# Varying an antibody Fv against a glyoxalase family protein

The target was a glyoxalase family protein from Myxococcota.

Target sequence: MSKSKSVITWFEIPCADLDRAARFYEAMTGTKLRRMEFVGVPHAMLASSEDVDVGGALVADPNNAPSGKGTVVYLDARGELDAWLERAQRAGGTIALPKTSIGEIGEIAFVIDTEGNRVGLHTR

Starting Fv, numbered sequentially along each chain: VH: EVQLLQSGAELVRPGALVKLSCKASGFDDNHVQMHWVKQRPEQGLEWFGWIFQLLMLTIYDPKFQGKASITADTSSNTAYLQLSSLTSEDTAVYYCAGIKYGENYEAYWGQGTSVTVSS VL: DVLMTQTPLSLPVSLGDQASISCRSSQSLLRSDGENYLEWYLQKPGQSPKLLIYKASFRASGVPDRFSGSGSGTDFTLKISRVEAEDLGVYYCFQSKSDPYTFGGGTKLEIK

Structure prediction before any mutation:
Amino acid sequence: MSKSKSVITWFEIPCADLDRAARFYEAMTGTKLRRMEFVGVPHAMLASSEDVDVGGALVADPNNAPSGKGTVVYLDARGELDAWLERAQRAGGTIALPKTSIGEIGEIAFVIDTEGNRVGLHTR
Amino acid sequence: EVQLLQSGAELVRPGALVKLSCKASGFDDNHVQMHWVKQRPEQGLEWFGWIFQLLMLTIYDPKFQGKASITADTSSNTAYLQLSSLTSEDTAVYYCAGIKYGENYEAYWGQGTSVTVSS
Amino acid sequence: DVLMTQTPLSLPVSLGDQASISCRSSQSLLRSDGENYLEWYLQKPGQSPKLLIYKASFRASGVPDRFSGSGSGTDFTLKISRVEAEDLGVYYCFQSKSDPYTFGGGTKLEIK
Repeated sequence: MSKSKSVITWFEIPCADLDRAARFYEAMTGTKLRRMEFVGVPHAMLASSEDVDVGGALVADPNNAPSGKGTVVYLDARGELDAWLERAQRAGGTIALPKTSIGEIGEIAFVIDTEGNRVGLHTR
Repeated sequence: EVQLLQSGAELVRPGALVKLSCKASGFDDNHVQMHWVKQRPEQGLEWFGWIFQLLMLTIYDPKFQGKASITADTSSNTAYLQLSSLTSEDTAVYYCAGIKYGENYEAYWGQGTSVTVSS
Repeated sequence: DVLMTQTPLSLPVSLGDQASISCRSSQSLLRSDGENYLEWYLQKPGQSPKLLIYKASFRASGVPDRFSGSGSGTDFTLKISRVEAEDLGVYYCFQSKSDPYTFGGGTKLEIK
């Protein structure tokens, strides 16, 4: 019996304006993001449902600025990548890479969120 | 105007190595996935693999992974197909095709490069 | 590998006829996004292939509306409502769902 584990346990997407970022990700994903504060830092929880092993948050930390460079996090669109891209664009995001097939790995896209982060999207 | 210009015809001996080029011009970005396709005389099309420079990712048909090497040079917008240990079965026309995804697919094909393997 | 079977292998027509070409895949080409990853190409004599249809039913830019694609899963059809001389050549279906990507064997559209 093999265990399926991620190489990461948590991810964070920096934002300058948590409300603006939350509006974007709520629109794109079609979900509500629960707000919380951890050690004085505001968070909006992305994928922390009990059904996922790896969650993440939007984080308003002045020491971690949004960027279109660096590490790329790929969010799972669960077969709804076209809808996510349409809603992302309506919510003020930019399509940096349209839905692109990469073989059996699936489809990916890149968006620029309202904070300026380049975020990957993936579905199999 | 988008164009894919392939290198000229090759006449080579068995066992030799050849490197074919496909120069892309007129693209606004690096979102192009470059495919290589073989067509033997009077036969159908056979896909080899593709390269996607944005991700530095190359995918091959396993049957050709020891025969073919697909690379690219971002500074010149040129994709390459290197064929090794040539035999008469490698005599074919080799096409490059650039595919851009998006709301509408865009597909551009080079003119093909004829490779003849002759003893 | 996904086997792509085209029928017929040769399709003689008169100009103005309707033509219908079938492509069957050995595995479903449907992905979780609800799209079928099947393309149709035309290779005219002495020319490079040219994209006609992508995702089973969407016409590529510049392709006349007399070309239409349909089907889902494993069975796909390309129709030409009124064949013109410029439509003659070999038609290939192509799957881009599973590695390695594969072409069908081709269907030659030719004058009776």

Every structure and binding outcome here was computed rather than measured.

## Light-chain D33S/E35D

With light-chain D33S/E35D, the binder was predicted to hold the target more firmly. In CDR-L1, D33 had formed a salt bridge with target K99 while lying near the like charges of target D82 and E107. Neutral S33 instead hydrogen-bonded to E107. D35 inherited both the bridge and the acidic neighbours, whereas E35 had made no steady contact. Light-chain R31 lost its salt bridge to E107 and a hydrogen bond to the target G106 backbone. The rearrangement may have placed the negative charge better, and this variant became the parent sequence.

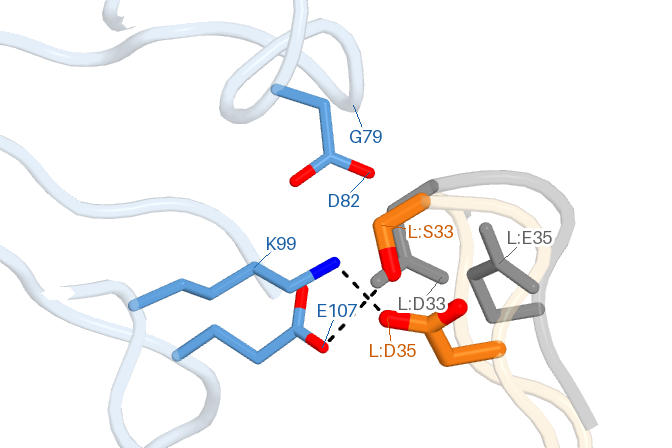
Light-chain D33S/E35D near target D82, K99 and E107, with old side chains gray, new ones orange and target residues blue. In every panel, a dashed line is a polar contact in that particular model; a bond that most other predictions lack is treated as absent in the text.

## Light-chain K97R/Y101F

With light-chain K97R/Y101F in place, predicted binding rose. In CDR-L3, either basic residue at 97 only grazed target G103 and E104. F101 kept the tyrosine's packing on G103 but, lacking a hydroxyl, lost the hydrogen bond to its backbone. Light-chain R31 also lost a bond to target S101. These contacts did not explain the gain. Both replacements entered the parent sequence.

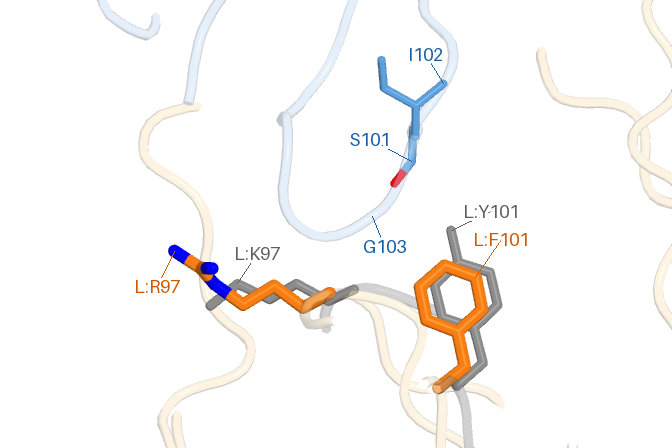
Light-chain K97R/Y101F with target S101, I102 and G103.

## Heavy-chain H31V/Q33T

Upon heavy-chain H31V/Q33T, the modelled complex formed less readily. In CDR-H1, H31 had packed on target L97 and hydrogen-bonded to the target A96 backbone, while Q33 had bonded to the backbone of target S101. The shorter, branched replacements lost these contacts, probably for lack of reach, despite new packing elsewhere. The parent sequence was kept.

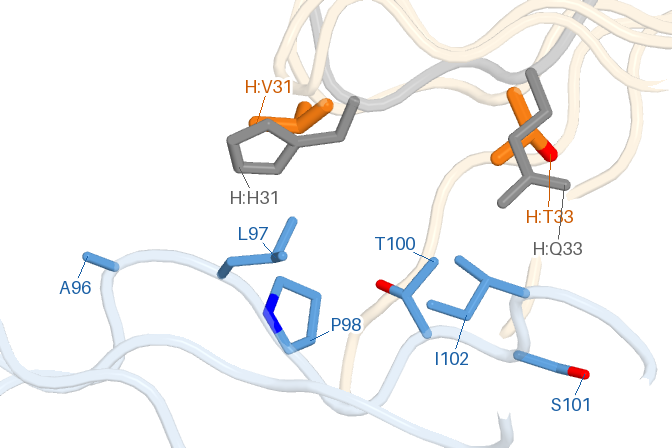
Heavy-chain H31V/Q33T with target A96, L97, T100 and S101.

## Light-chain D99N

For predicted binding, light-chain D99N was detrimental. Asparagine removed a like-charge pairing between CDR-L3 and target E104 and kept a hydrogen bond made through its own backbone. However, it lost the aspartate's packing on E104 and its bond to that residue's backbone. Those contacts apparently outweighed the repulsion, and D99 stayed.

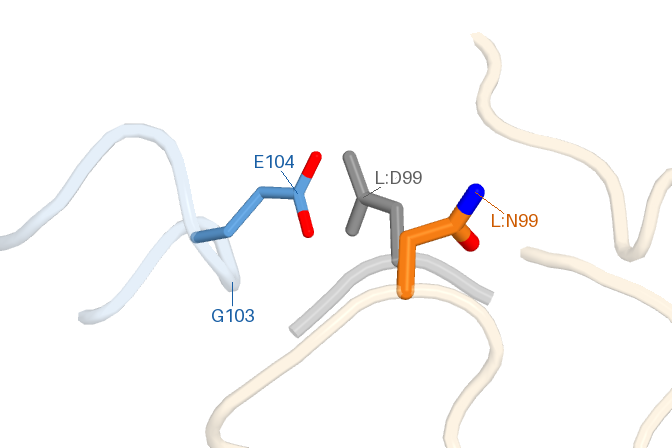
Light-chain D99N beside target G103 and E104.

## Light-chain S32H/S33H

With light-chain S32H/S33H, the binder was expected to grip the target less firmly. H33 preserved the hydrogen bond to target E107, and H32 kept one to the target R124 backbone. Position 32 nevertheless lost its bond to target T123 and a backbone-to-backbone bond with R124. The rings may have fitted this polar patch less closely, and both serines were retained.

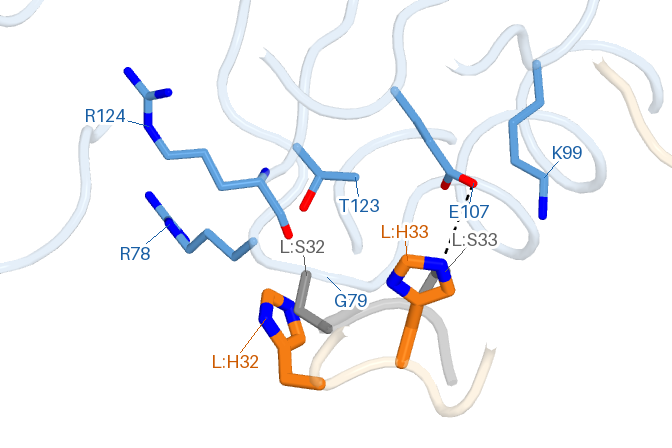
Light-chain S32H/S33H near target E107, T123 and R124.

## Light-chain S96Y/R97Y

With light-chain S96Y/R97Y in place, computed binding fell. These CDR-L3 positions only brushed the target around S101, G103 and E104, before and after. Light-chain S98 gained a hydrogen bond to E104, but light-chain S32 lost its bond to target T123 and heavy-chain L55 its packing on target F110. The added bulk possibly disturbed neighbouring loops, and the variant was dropped.

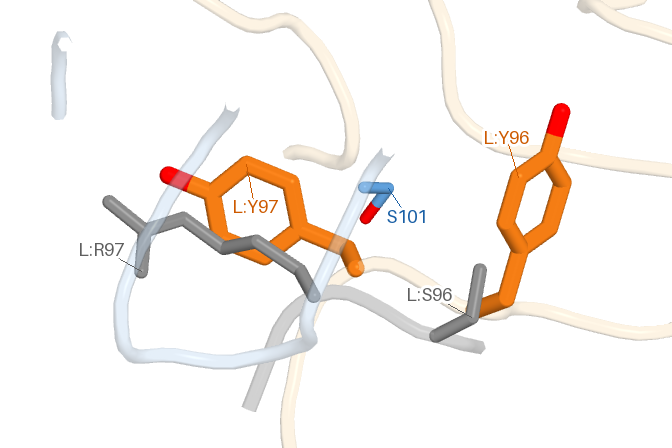
Light-chain S96Y/R97Y with target S101.

## Light-chain S33L/Y37M

Upon light-chain S33L/Y37M, the complex was predicted to form less readily. L33 gained packing on target G79, E80, L81 and T123, while M37 lost most of the tyrosine's contact with target S101 and E107. Both replacements removed a hydroxyl that had hydrogen-bonded to E107. Hydrophobic contact seemed a poor exchange for polar partners to that carboxylate, and the parent sequence stood.

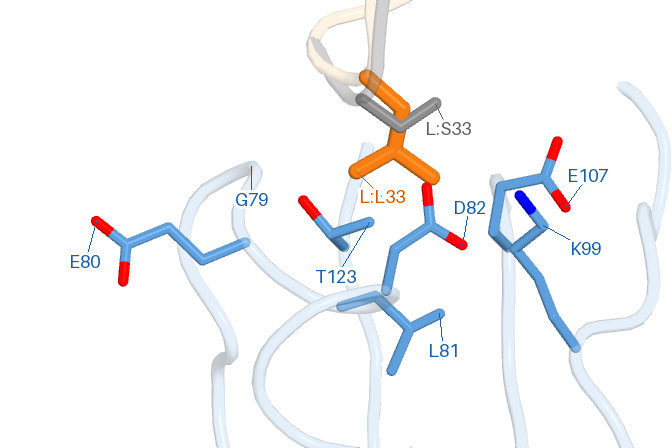
Light-chain S33L among target G79, E80, L81, E107 and T123.

## Heavy-chain Y101R and light-chain S96I

For modelled binding, heavy-chain Y101R with light-chain S96I was unfavorable. The CDR-H3 tyrosine had packed on target T100 and S101, whereas arginine only skimmed them and target K99. Light-chain position 96 remained marginal, and light-chain S32 lost its bond to target T123. Losing the flat ring was a plausible cause, though it was not isolated. Neither replacement was kept.

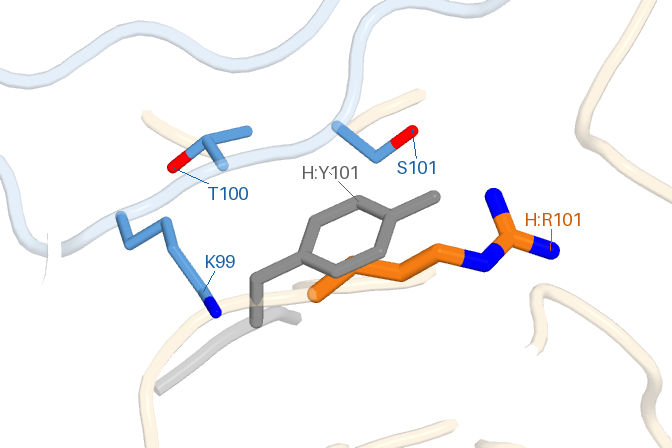
Heavy-chain Y101R with target K99, T100 and S101.

## Light-chain Y37K/R97Y

With light-chain Y37K/R97Y, the binder was predicted to hold the target far less firmly. K37 formed a salt bridge with target E107 and a hydrogen bond to target S101, but lost the tyrosine's packing on both. Y97 remained peripheral, while light-chain R31 lost packing and light-chain S32 its bond to target T123. The charge pair may not have repaid the lost ring and the cost of stripping water from lysine. The variant was set aside.

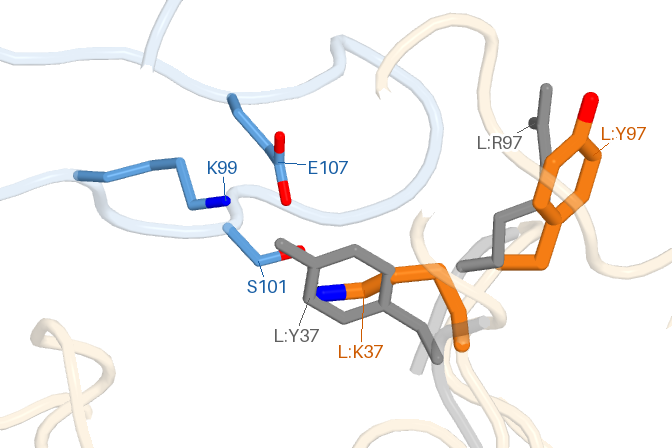
Light-chain Y37K/R97Y with target K99, S101 and E107.

## Light-chain R31S

With light-chain R31S in place, predicted binding rose. The CDR-L1 arginine had packed on target G106 and E107 and bonded to the target G103 backbone. Serine traded these contacts for a hydrogen bond to E107. Light-chain S33 gained a bond to target K99, and heavy-chain L54 took over from L55 against target F110. The smaller residue perhaps let the loop settle better, and R31S joined the parent sequence.

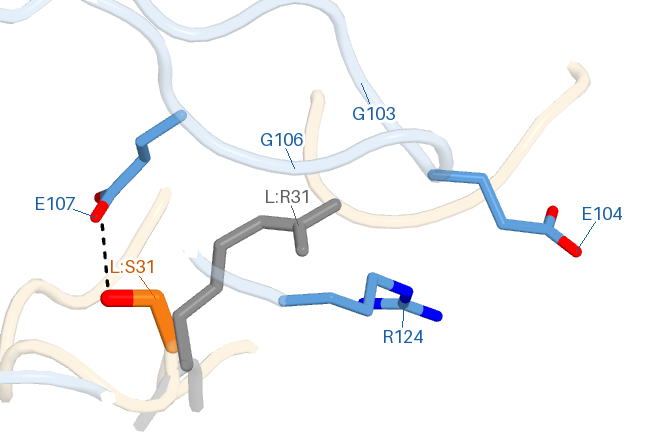
Light-chain R31S with target G103, G106 and E107.

## Heavy-chain H31F/Y101T

Upon heavy-chain H31F/Y101T, the computed complex formed less readily. F31 extended the histidine's packing from target L97 to P98, but T101 hardly reached target T100 and S101, where the tyrosine had rested. Heavy-chain L54 also left target F110. The lost packing probably exceeded the gain, and the parent sequence was unchanged.

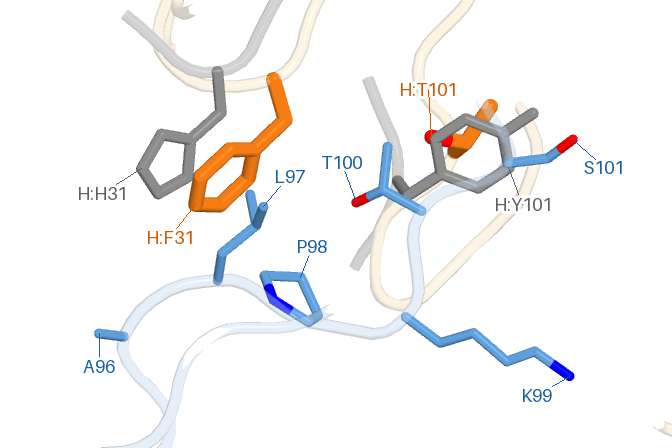
Heavy-chain H31F/Y101T with target L97, P98, T100 and S101.

## Heavy-chain G102A and light-chain S31A

For predicted binding, heavy-chain G102A with light-chain S31A was detrimental. Like the glycine, A102 in CDR-H3 made only glancing contact around target P98. A31 lacked the hydroxyl that had bonded to target E107. That was the clearest loss, although restricting a flexible glycine could also have mattered. Both were discarded.

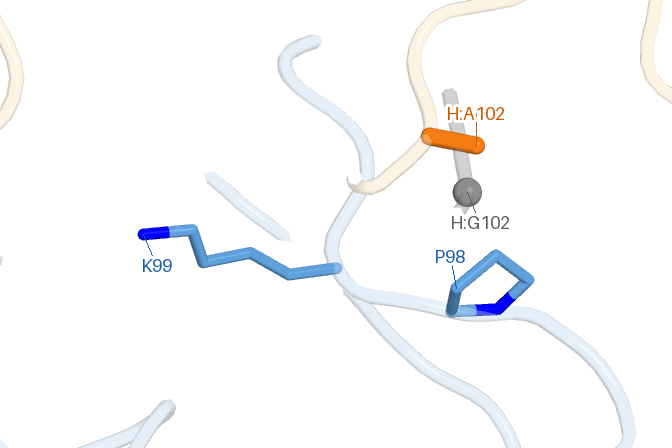
Heavy-chain G102A near target P98 and K99.

## Light-chain D35N/S98G

With light-chain D35N/S98G, the binder was expected to hold the target much less firmly. N35 escaped the like charges of target D82 and E107 but gave up the salt bridge to target K99, and light-chain S33 lost its K99 bond too. Position 98 stayed in faint contact with target E104. Engaging K99 appeared worth the repulsion, though glycine might also have loosened CDR-L3. The parent sequence was retained.

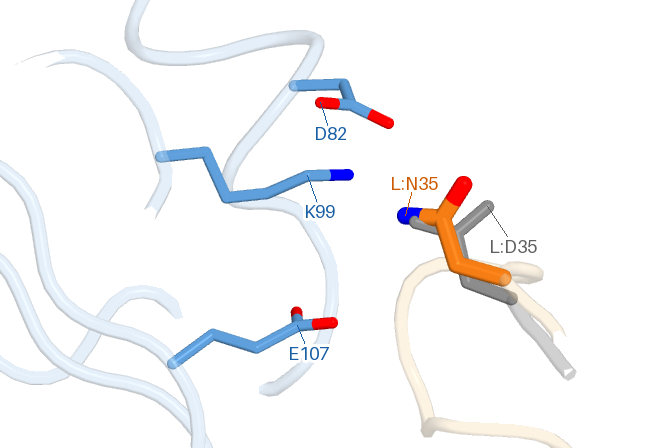
Light-chain D35N with target D82, K99 and E107.

## Heavy-chain Y101F

With heavy-chain Y101F in place, modelled binding stayed about level. Phenylalanine packed on target T100 and S101 as tyrosine had, suggesting that the ring mattered and the hydroxyl added little. The parent sequence kept its tyrosine.

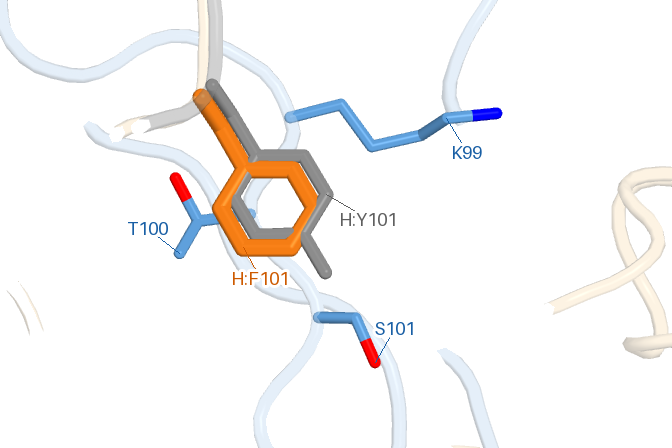
Heavy-chain Y101F against target T100 and S101.

## Heavy-chain Y101V and light-chain R97Y

Upon heavy-chain Y101V with light-chain R97Y, the complex was predicted to form less readily. V101 still packed on target T100 but no longer on target S101. Y97 kept the arginine's backbone bond with target E104 and added packing and a hydrogen bond with target R124. These gains possibly failed to offset the missing CDR-H3 ring, although every variant containing R97Y had fared worse. Neither replacement was carried forward.

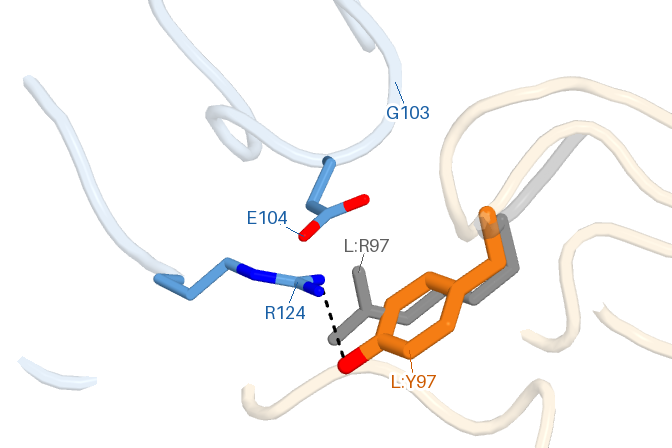
Light-chain R97Y with target G103, E104 and R124.

## Heavy-chain H31D and light-chain S32A

For computed binding, heavy-chain H31D with light-chain S32A was strongly detrimental. D31 lost the histidine's packing on target L97, a hydrophobic surface ill suited to a carboxylate. A32 lost the serine's hydrogen bonds to target T123 and the R124 backbone, and light-chain D99 lost its bond to the target E104 backbone. Both replacements may have contributed, and neither was adopted.

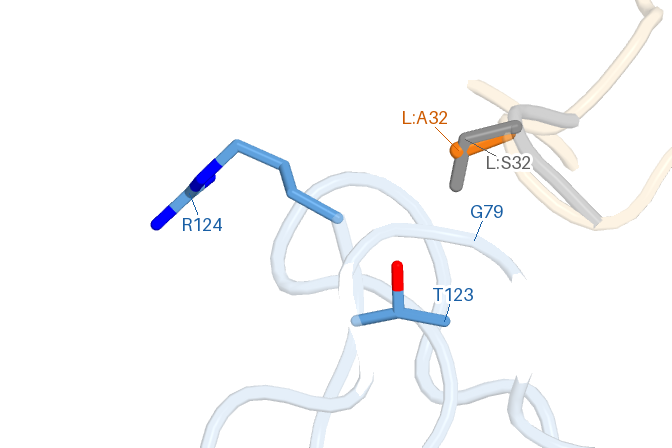
Light-chain S32A near target G79, T123 and R124.

## The resulting design

The best design carried light-chain R31S/D33S/E35D/K97R/Y101F and an unchanged heavy chain. Its predicted binding was far better than that of the starting Fv, with moderate confidence in the modelled interface.

Final sequence: VH: EVQLLQSGAELVRPGALVKLSCKASGFDDNHVQMHWVKQRPEQGLEWFGWIFQLLMLTIYDPKFQGKASITADTSSNTAYLQLSSLTSEDTAVYYCAGIKYGENYEAYWGQGTSVTVSS VL: DVLMTQTPLSLPVSLGDQASISCRSSQSLLSSSGDNYLEWYLQKPGQSPKLLIYKASFRASGVPDRFSGSGSGTDFTLKISRVEAEDLGVYYCFQSRSDPFTFGGGTKLEIK

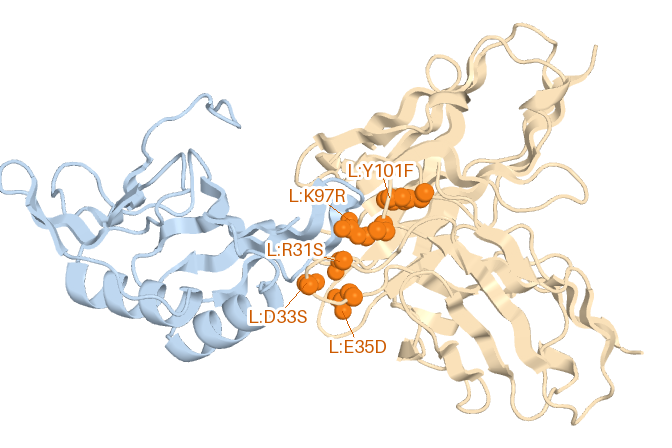
The whole final complex, with the target pale blue, the binder pale orange and the changed side chains as orange spheres.

## What this target wants from a binder

On the heavy chain, the predictions favored rings and hydrophobic packing. H31, W50, F52, L54 and L55 covered target L97, T100, I102, I108 and F110, while Q33 reached the target S101 backbone. Position 101 did best with tyrosine or phenylalanine against target T100 and S101.

On the light chain, they favored small hydroxyl-bearing residues: S31 and S33 for target E107, and S32 for target T123 and R124. Y37 supplied both a ring and another hydroxyl for E107. D35 bridged to target K99, D99 engaged target E104, and F101 packed on target G103.

The predictions argued against enlarging the CDR-L1 serines or removing their hydroxyls, giving up the rings at light-chain 37 and heavy-chain 101, and neutralizing an aspartate merely because another acid lay nearby. Most of these lessons came from paired replacements, so each position's share remained an inference.